# A minibinder against a YkgJ family cysteine cluster protein

Target sequence: MWTGQQNLVLPYTPNLLRNWSDTVNMANYEHLFEEYEKLAAKADRAFDEVQKEHEPCVKCEVGCSDCCHAVFGLFPIESMYLNHHFGALKDDIKEQALKQGKTADSELQEMQKQLEQCGDDHAKMNQVMAQTRVRCPLLTDEHKCLIYDRRPVTCRAYGIPTSVGGQARACWKAGFESGKTYPVFNLDGVYRELHRLSGEALKLSGEADPEKAGLLVSVSQAIK

Starting binder: WRRRVERRFRETARRFPRALERNPREDPDADEDMVERPIEGVFGSEISELLLELFRLQLEFAQ

Co-folded model of the target and the binder:
Amino acid sequence: MWTGQQNLVLPYTPNLLRNWSDTVNMANYEHLFEEYEKLAAKADRAFDEVQKEHEPCVKCEVGCSDCCHAVFGLFPIESMYLNHHFGALKDDIKEQALKQGKTADSELQEMQKQLEQCGDDHAKMNQVMAQTRVRCPLLTDEHKCLIYDRRPVTCRAYGIPTSVGGQARACWKAGFESGKTYPVFNLDGVYRELHRLSGEALKLSGEADPEKAGLLVSVSQAIK
Amino acid sequence: WRRRVERRFRETARRFPRALERNPREDPDADEDMVERPIEGVFGSEISELLLELFRLQLEFAQ
């Protein structure tokens, strides 16, 4: 039953981060952020394990920022965590990142137009996204991440093989050979937990729609 | 059009947690953090396609 157009079929908040910045809610989020940090630590351990065993194949070095130009989405818990730590940066640094975020938004809008032209061809859509490069607003001119210790899971696992749905892939710059068997970081369980934590975080924010736990956002949106 | 995008989002969002459900018969390693697998270039797992669609629909909302 519709009680009014402004409240019923539209997402409660198009910007999922609008209400989470309330000071009262920060204490309630701390537990969820600790749970998220445990997931992020799994990615760090996976990276270290693969690097230790397959050092010549791991090409992630200072100055390599390909992951910082790849397009990917953040789960709500990742977005809220990133926004929290972005907010602690100095004002001039935040303003510079927000300016770069406007550029990123424009480039994502251009990619969205290309995706619309793909129709339902998922292979073509994946190709468009995989080829698109959008500089992360948090990447400095010195090739450093402003919130390196607070990076999303994707950023931490970049450079080692990862699997989704049983299918393992690796970064194109890495030295892992197609068809060869390696230790692979399994993202299925991590995605399940990110989705679960996102649902809990949304409940704390007052969001009534649990399906928004899958609403993925860009880094440029997360820092707003 | 906004209501149409929201319906598509809800339909896709409902499928995503189901695609993440563990099925030990189909994937005995589903709960393992590290697995031994050959590197493949194949993209097309249900989870990967659902993640792409969820992000694409969010970009439509942001317009």

In the starting model, binder helix 1 lay against target R192, H195 and E211, and an acidic loop passed target R192 and K42. The binder's strand paired with the target backbone around Y182 and V184, and helix 2 covered a largely nonpolar surface including target F75, M129 and L216.

The structures and binding effects described here are plausible, but all were predicted rather than measured. Each trial edited the template, meaning the best binder so far, and was compared with it. Edits were carried forward only where stated.

## The helical faces

Trial 1, R10F+F55V+Q63H, had a negative predicted effect, and the variant could not be placed reliably. Binder R10 had formed a salt bridge with target D209, while F55 had filled a site lined by target V71, F72, M129 and L216. Losing the charge or the large ring could explain the result. Binder Q63 had been peripheral.

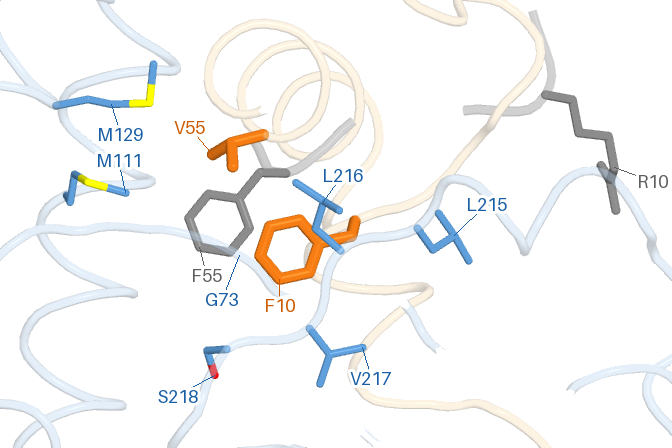
F55V and R10F with target M129, L215 and L216; old side chains are gray, new ones orange and target residues blue. In every panel, a dashed line is a polar contact in that particular model; only those that persist from model to model count as bonds in the text.

In trial 2, A13H+A30Y+F55E was predicted to bind more weakly. Its placement was uncertain, but burying a carboxylate in binder F55's nonpolar site would probably be costly. The other edits enlarged alanines beside target E211 and R192 and may have contributed.

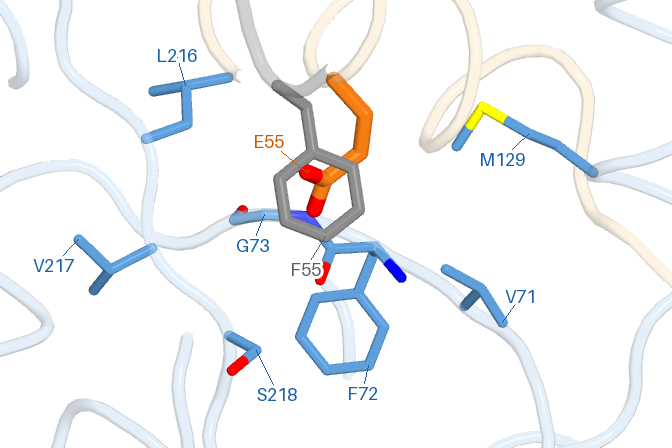
F55E, laid onto the template's pose, with target V71, F72, M129 and L216.

The predicted effect of L20Y+I47V+L52P in trial 3 was negative, with no dependable binding geometry. Binder L20 and I47 had both rested against target Y191, and L52 against target M125, N126 and M129. Proline lacks a backbone amide hydrogen and may have distorted helix 2.

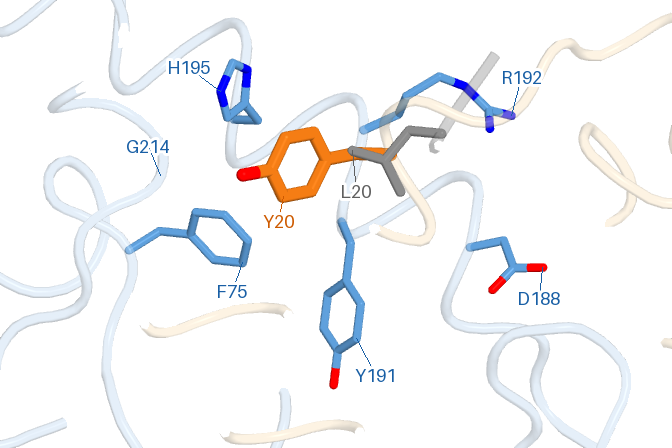
L20Y near target Y191, R192 and H195.

## The strand and its following loop

Trial 4, I39L+G41D, was predicted to bind much more tightly and became the template. Binder L39 kept the backbone hydrogen bonds to target G179 and K180 and the packing against target P161 and Y182, while exchanging target S178 for A168, R169 and F176. Binder G41 had only grazed target R169, whereas D41 hydrogen-bonded to target S178. Leucine's branching may fit this aromatic-lined site better, with aspartate satisfying the serine hydroxyl, but neither edit was tested alone.

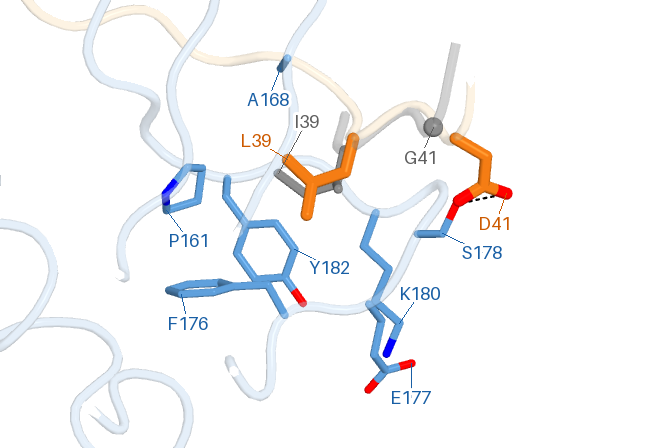
I39L and G41D among target P161, F176, S178 and Y182.

## Helix 1 and the end of helix 2

A13I+E60M, in trial 5, had a strongly negative predicted effect. Binder I13 reached beyond target E211 to G214 and L215, but binder F9 and R10 lost packing on that same stretch, suggesting crowding. Binder M60 kept contact with target Q112 but not E116.

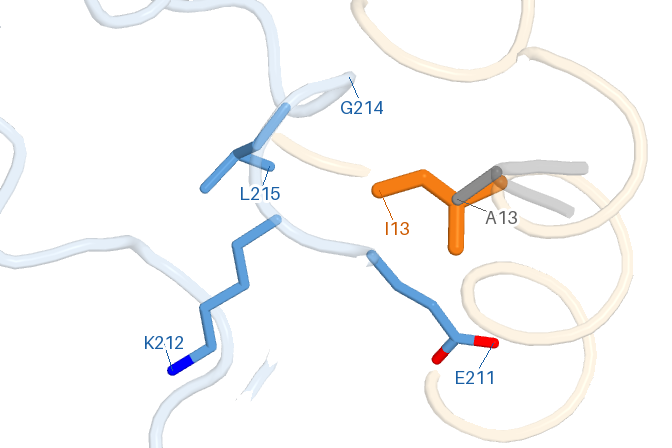
A13I beside target E211, G214 and L215.

Trial 6 combined D41G+L59F+E60V and was predicted to bind far more weakly. Binder position 41 traded its bond to target S178 for a backbone bond to target A170. Binder F59 added contact with target M111, V60 drew away from target Q112 and E116, and the binder shifted as a whole. No single cause could be separated.

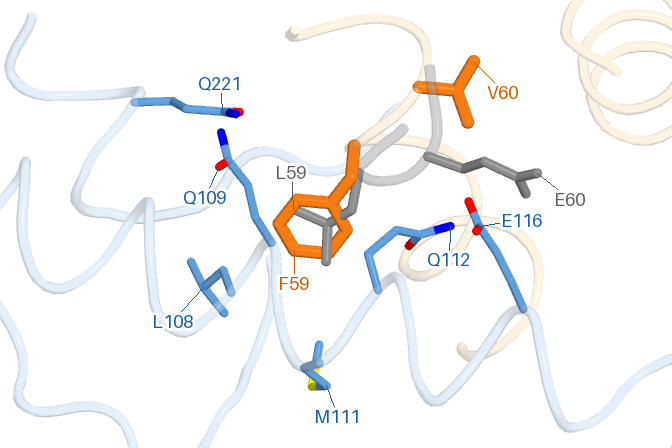
L59F and E60V with target L108, M111, Q112 and E116.

For A13L+L54A+F61A in trial 7, the predicted effect was strongly negative. Binder A54 retained target L216 but lost G214, and A61 gave up target V9. Binder L13 reached target G214 while F9 and R10 again lost packing, consistent with limited room at position 13.

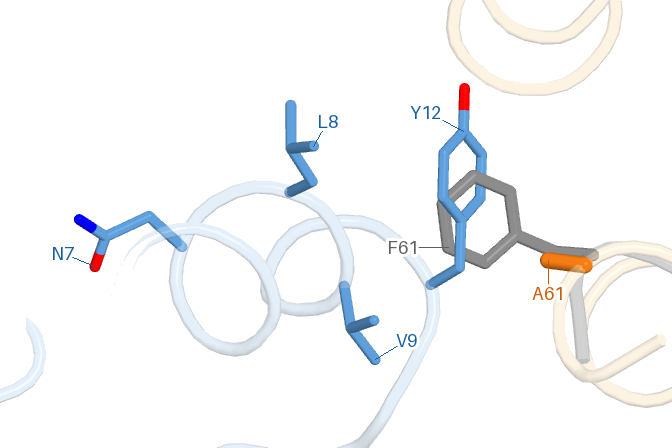
F61A near target L8, V9 and Y12.

With R2S+R56I+L59T, trial 8 was predicted to bind much more weakly. Binder T59 hydrogen-bonded to target Q112 but lost leucine's contact with target L108, perhaps a poor exchange for nonpolar burial. Binder I56 swapped target M125 for M129, and position 2 had no lasting contact before or after. Both helix 2 replacements were β-branched, which generally suits helices poorly.

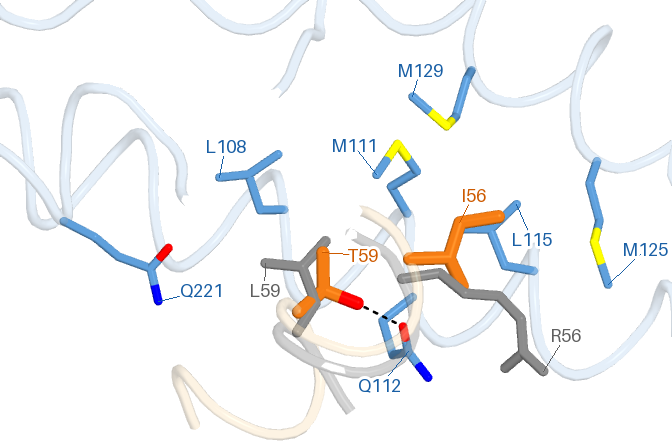
L59T and R56I with target L108, Q112, L115 and M129.

Trial 9, E6M+R56E, had a large negative predicted effect and yielded no trustworthy complex. Binder R56 had lain along target L115 and M125, while E6 only brushed target L8. Glutamate at 56 would offer less packing length and might be repelled by target E116.

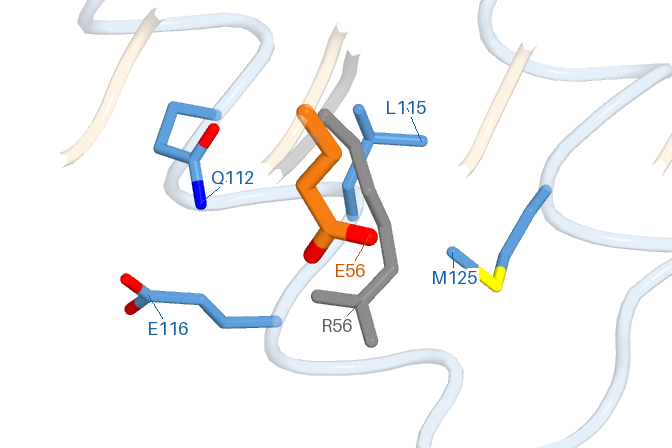
R56E near target L115, E116 and M125.

## Along helix 2

In trial 10, I47F+E53L was predicted to bind far more weakly, and its position was unresolved. Binder I47 had touched target V164, where a ring may not fit. Leucine also could not replace binder E53's hydrogen bond to target H122.

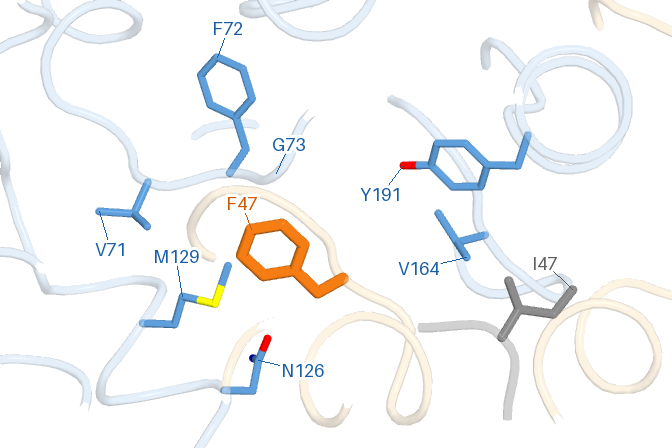
I47F, overlaid on the template's pose, with target M129, V164 and Y191.

The predicted effect of trial 11, R14M+L52I+Q58V, was strongly negative, without a reliable arrangement. The edits removed binder R14's charge, which had paired with target E211, and Q58's amide, which had hydrogen-bonded to target Q221 and the L216 backbone. They also reshaped the side chain facing target M125 and N126. Any of these could have mattered.

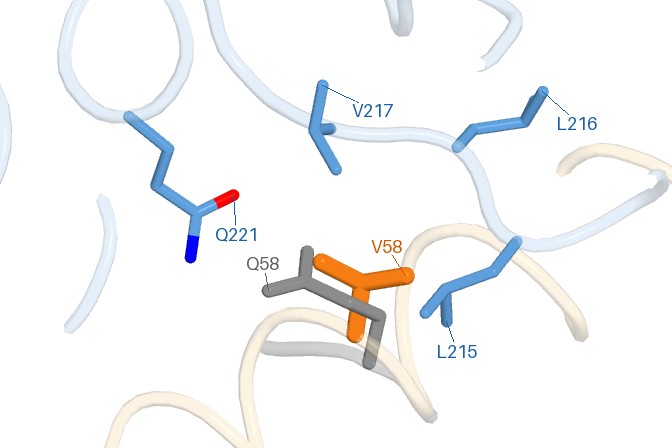
Q58V with target L216, V217 and Q221.

F9H+S45V+Q58M, trial 12, was predicted to bind much more weakly. No clear placement emerged. Binder F9 had covered target G214 and L215, and the S45 hydroxyl had bonded to the target V164 backbone. Histidine may be too polar at 9, while valine and methionine could not reproduce the side-chain hydrogen bonds at 45 and 58.

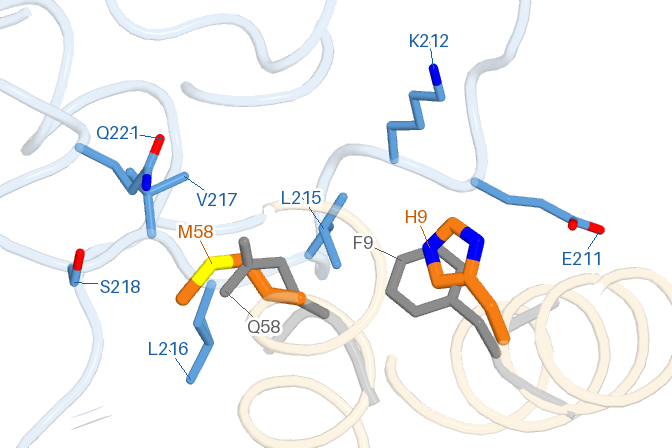
Q58M and F9H with target L215, L216 and Q221.

Trial 13 paired P38Y+Q58L, with a large negative predicted effect and an uncertain binding mode. Leucine is close to glutamine in size, which pointed again to the missing bonds with target L216 and Q221. However, binder P38, despite scant target contact, may have helped shape the strand.

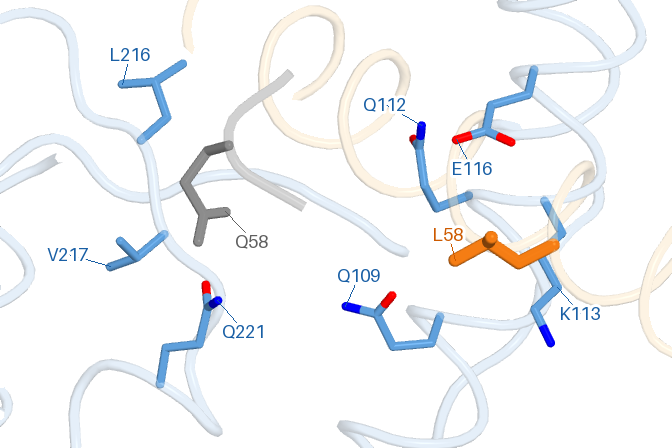
Q58L, placed on the template's pose, near target L216, V217 and Q221.

## The loops and helix ends

Trial 14, V35E+E40D+F43L, was predicted to bind far more weakly. Binder E35 kept its backbone pairing with target V184, and D40 stayed bonded to target A168 but lost packing on target Q167. Binder L43 hardly reached the surface, where phenylalanine had lain against target N126 and R169. Binder A30 and E32 also lost backbone bonds to target N186, so both loops may have loosened.

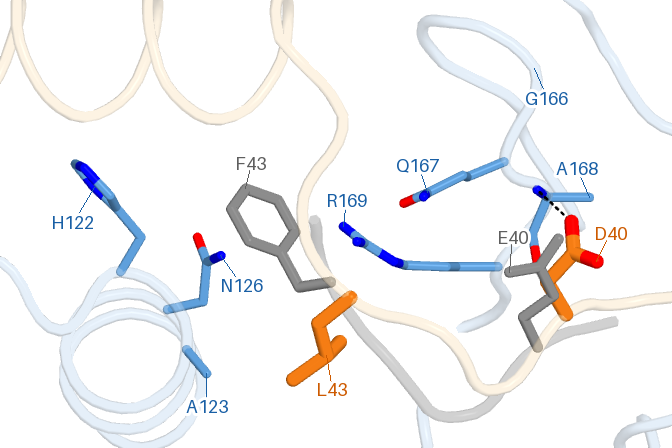
E40D and F43L with target N126, Q167, A168 and R169.

For trial 15, D31S+I47Y+F61N, the predicted effect was strongly negative, and the complex was poorly defined. Binder D31 had formed a salt bridge with target R192, and F61 had touched target V9. Another aromatic ring at binder position 47 may have been too bulky, though the accompanying edits left this open.

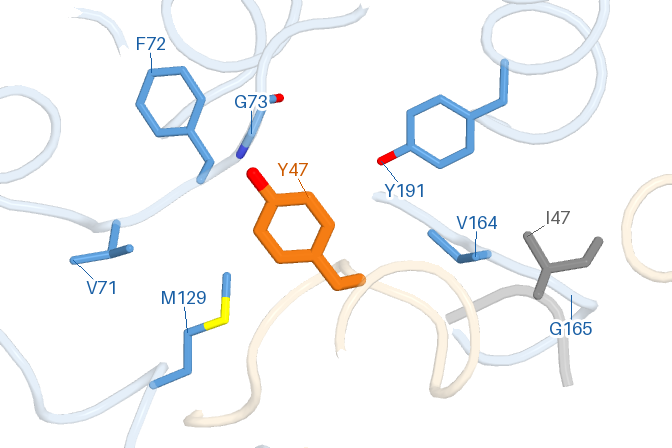
I47Y, superimposed on the template's pose, with target M129, V164 and Y191.

L20E+P38W+R56D in trial 16 was predicted to bind much more weakly, with no credible placement. Acids replaced binder side chains that had packed against target Y191 and R192 (position 20) and target L115 and M125 (position 56). Burying those charges was probably unfavorable, and the bulky binder W38 may have added to the cost.

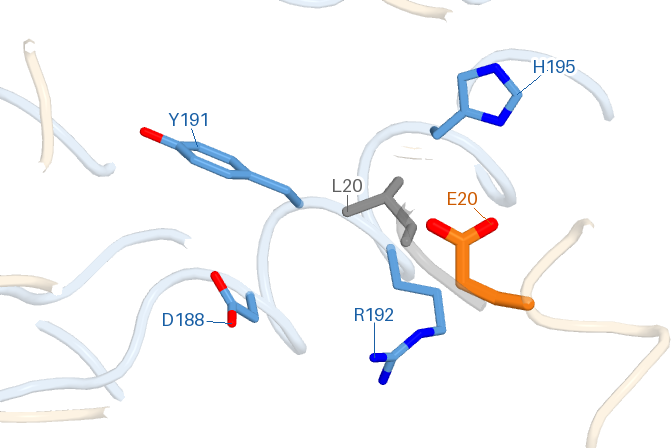
L20E, laid onto the template's pose, near target D188, Y191 and R192.

Trial 17, P24E+E60Q+F61L, had a positive predicted effect, and its edits were kept. Binder P24 had only skimmed target R192, whereas E24 formed a salt bridge with it. Binder Q60 replaced a like-charge approach to target E116 with a hydrogen bond. Binder L61 lost contact with target V9, and R56 with target L115. Better charge matching plausibly outweighed such losses, although no edit was isolated.

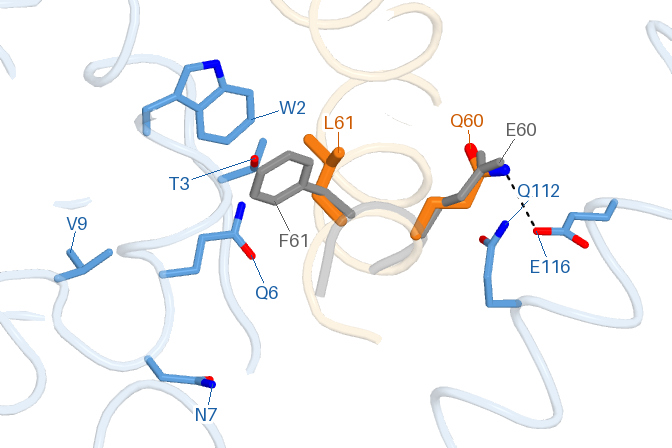
F61L and E60Q with target V9, Q112 and E116.

## The whole interface

The best design carried P24E+I39L+G41D+E60Q+F61L and was predicted to bind much more tightly than the starting binder.

Final binder: WRRRVERRFRETARRFPRALERNEREDPDADEDMVERPLEDVFGSEISELLLELFRLQLQLAQ

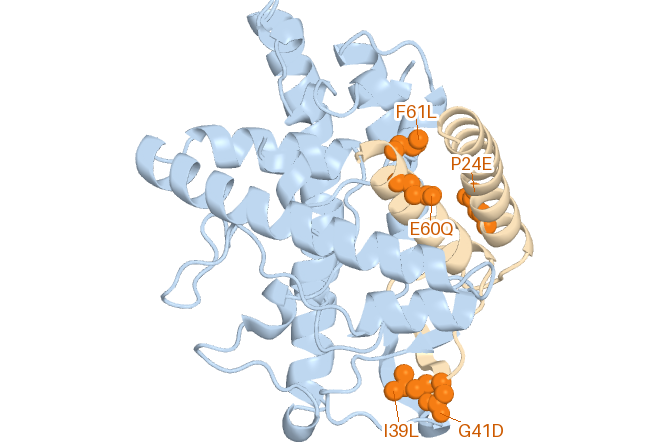
The final complex, with the target pale blue, the binder pale orange and side chains differing from the start as orange spheres.

Because every trial combined edits, preferences at single positions remained inferences. The predictions favored a nonpolar face on binder helix 2, with aromatic F55 surrounded by I47 and leucines at 51, 52, 54 and 59. Binder F9, L20, F43 and the long R56 side chain extended that packing. The binder strand contributed backbone pairing, with leucine at 39 favored together with aspartate at 41.

Around this core, the predictions favored matched polar partners: binder E24 and D31 for target R192, binder R10 and R14 for target D209 and E211, a hydroxyl at binder 45, and glutamines at binder 58 and 60 for target Q221 and E116. They disfavored designs with bulk at binder 13, aromatics at 38 or 47, proline at 52, a small or charged residue at 55, acids at 20 or 56, or a nonpolar side chain at 58.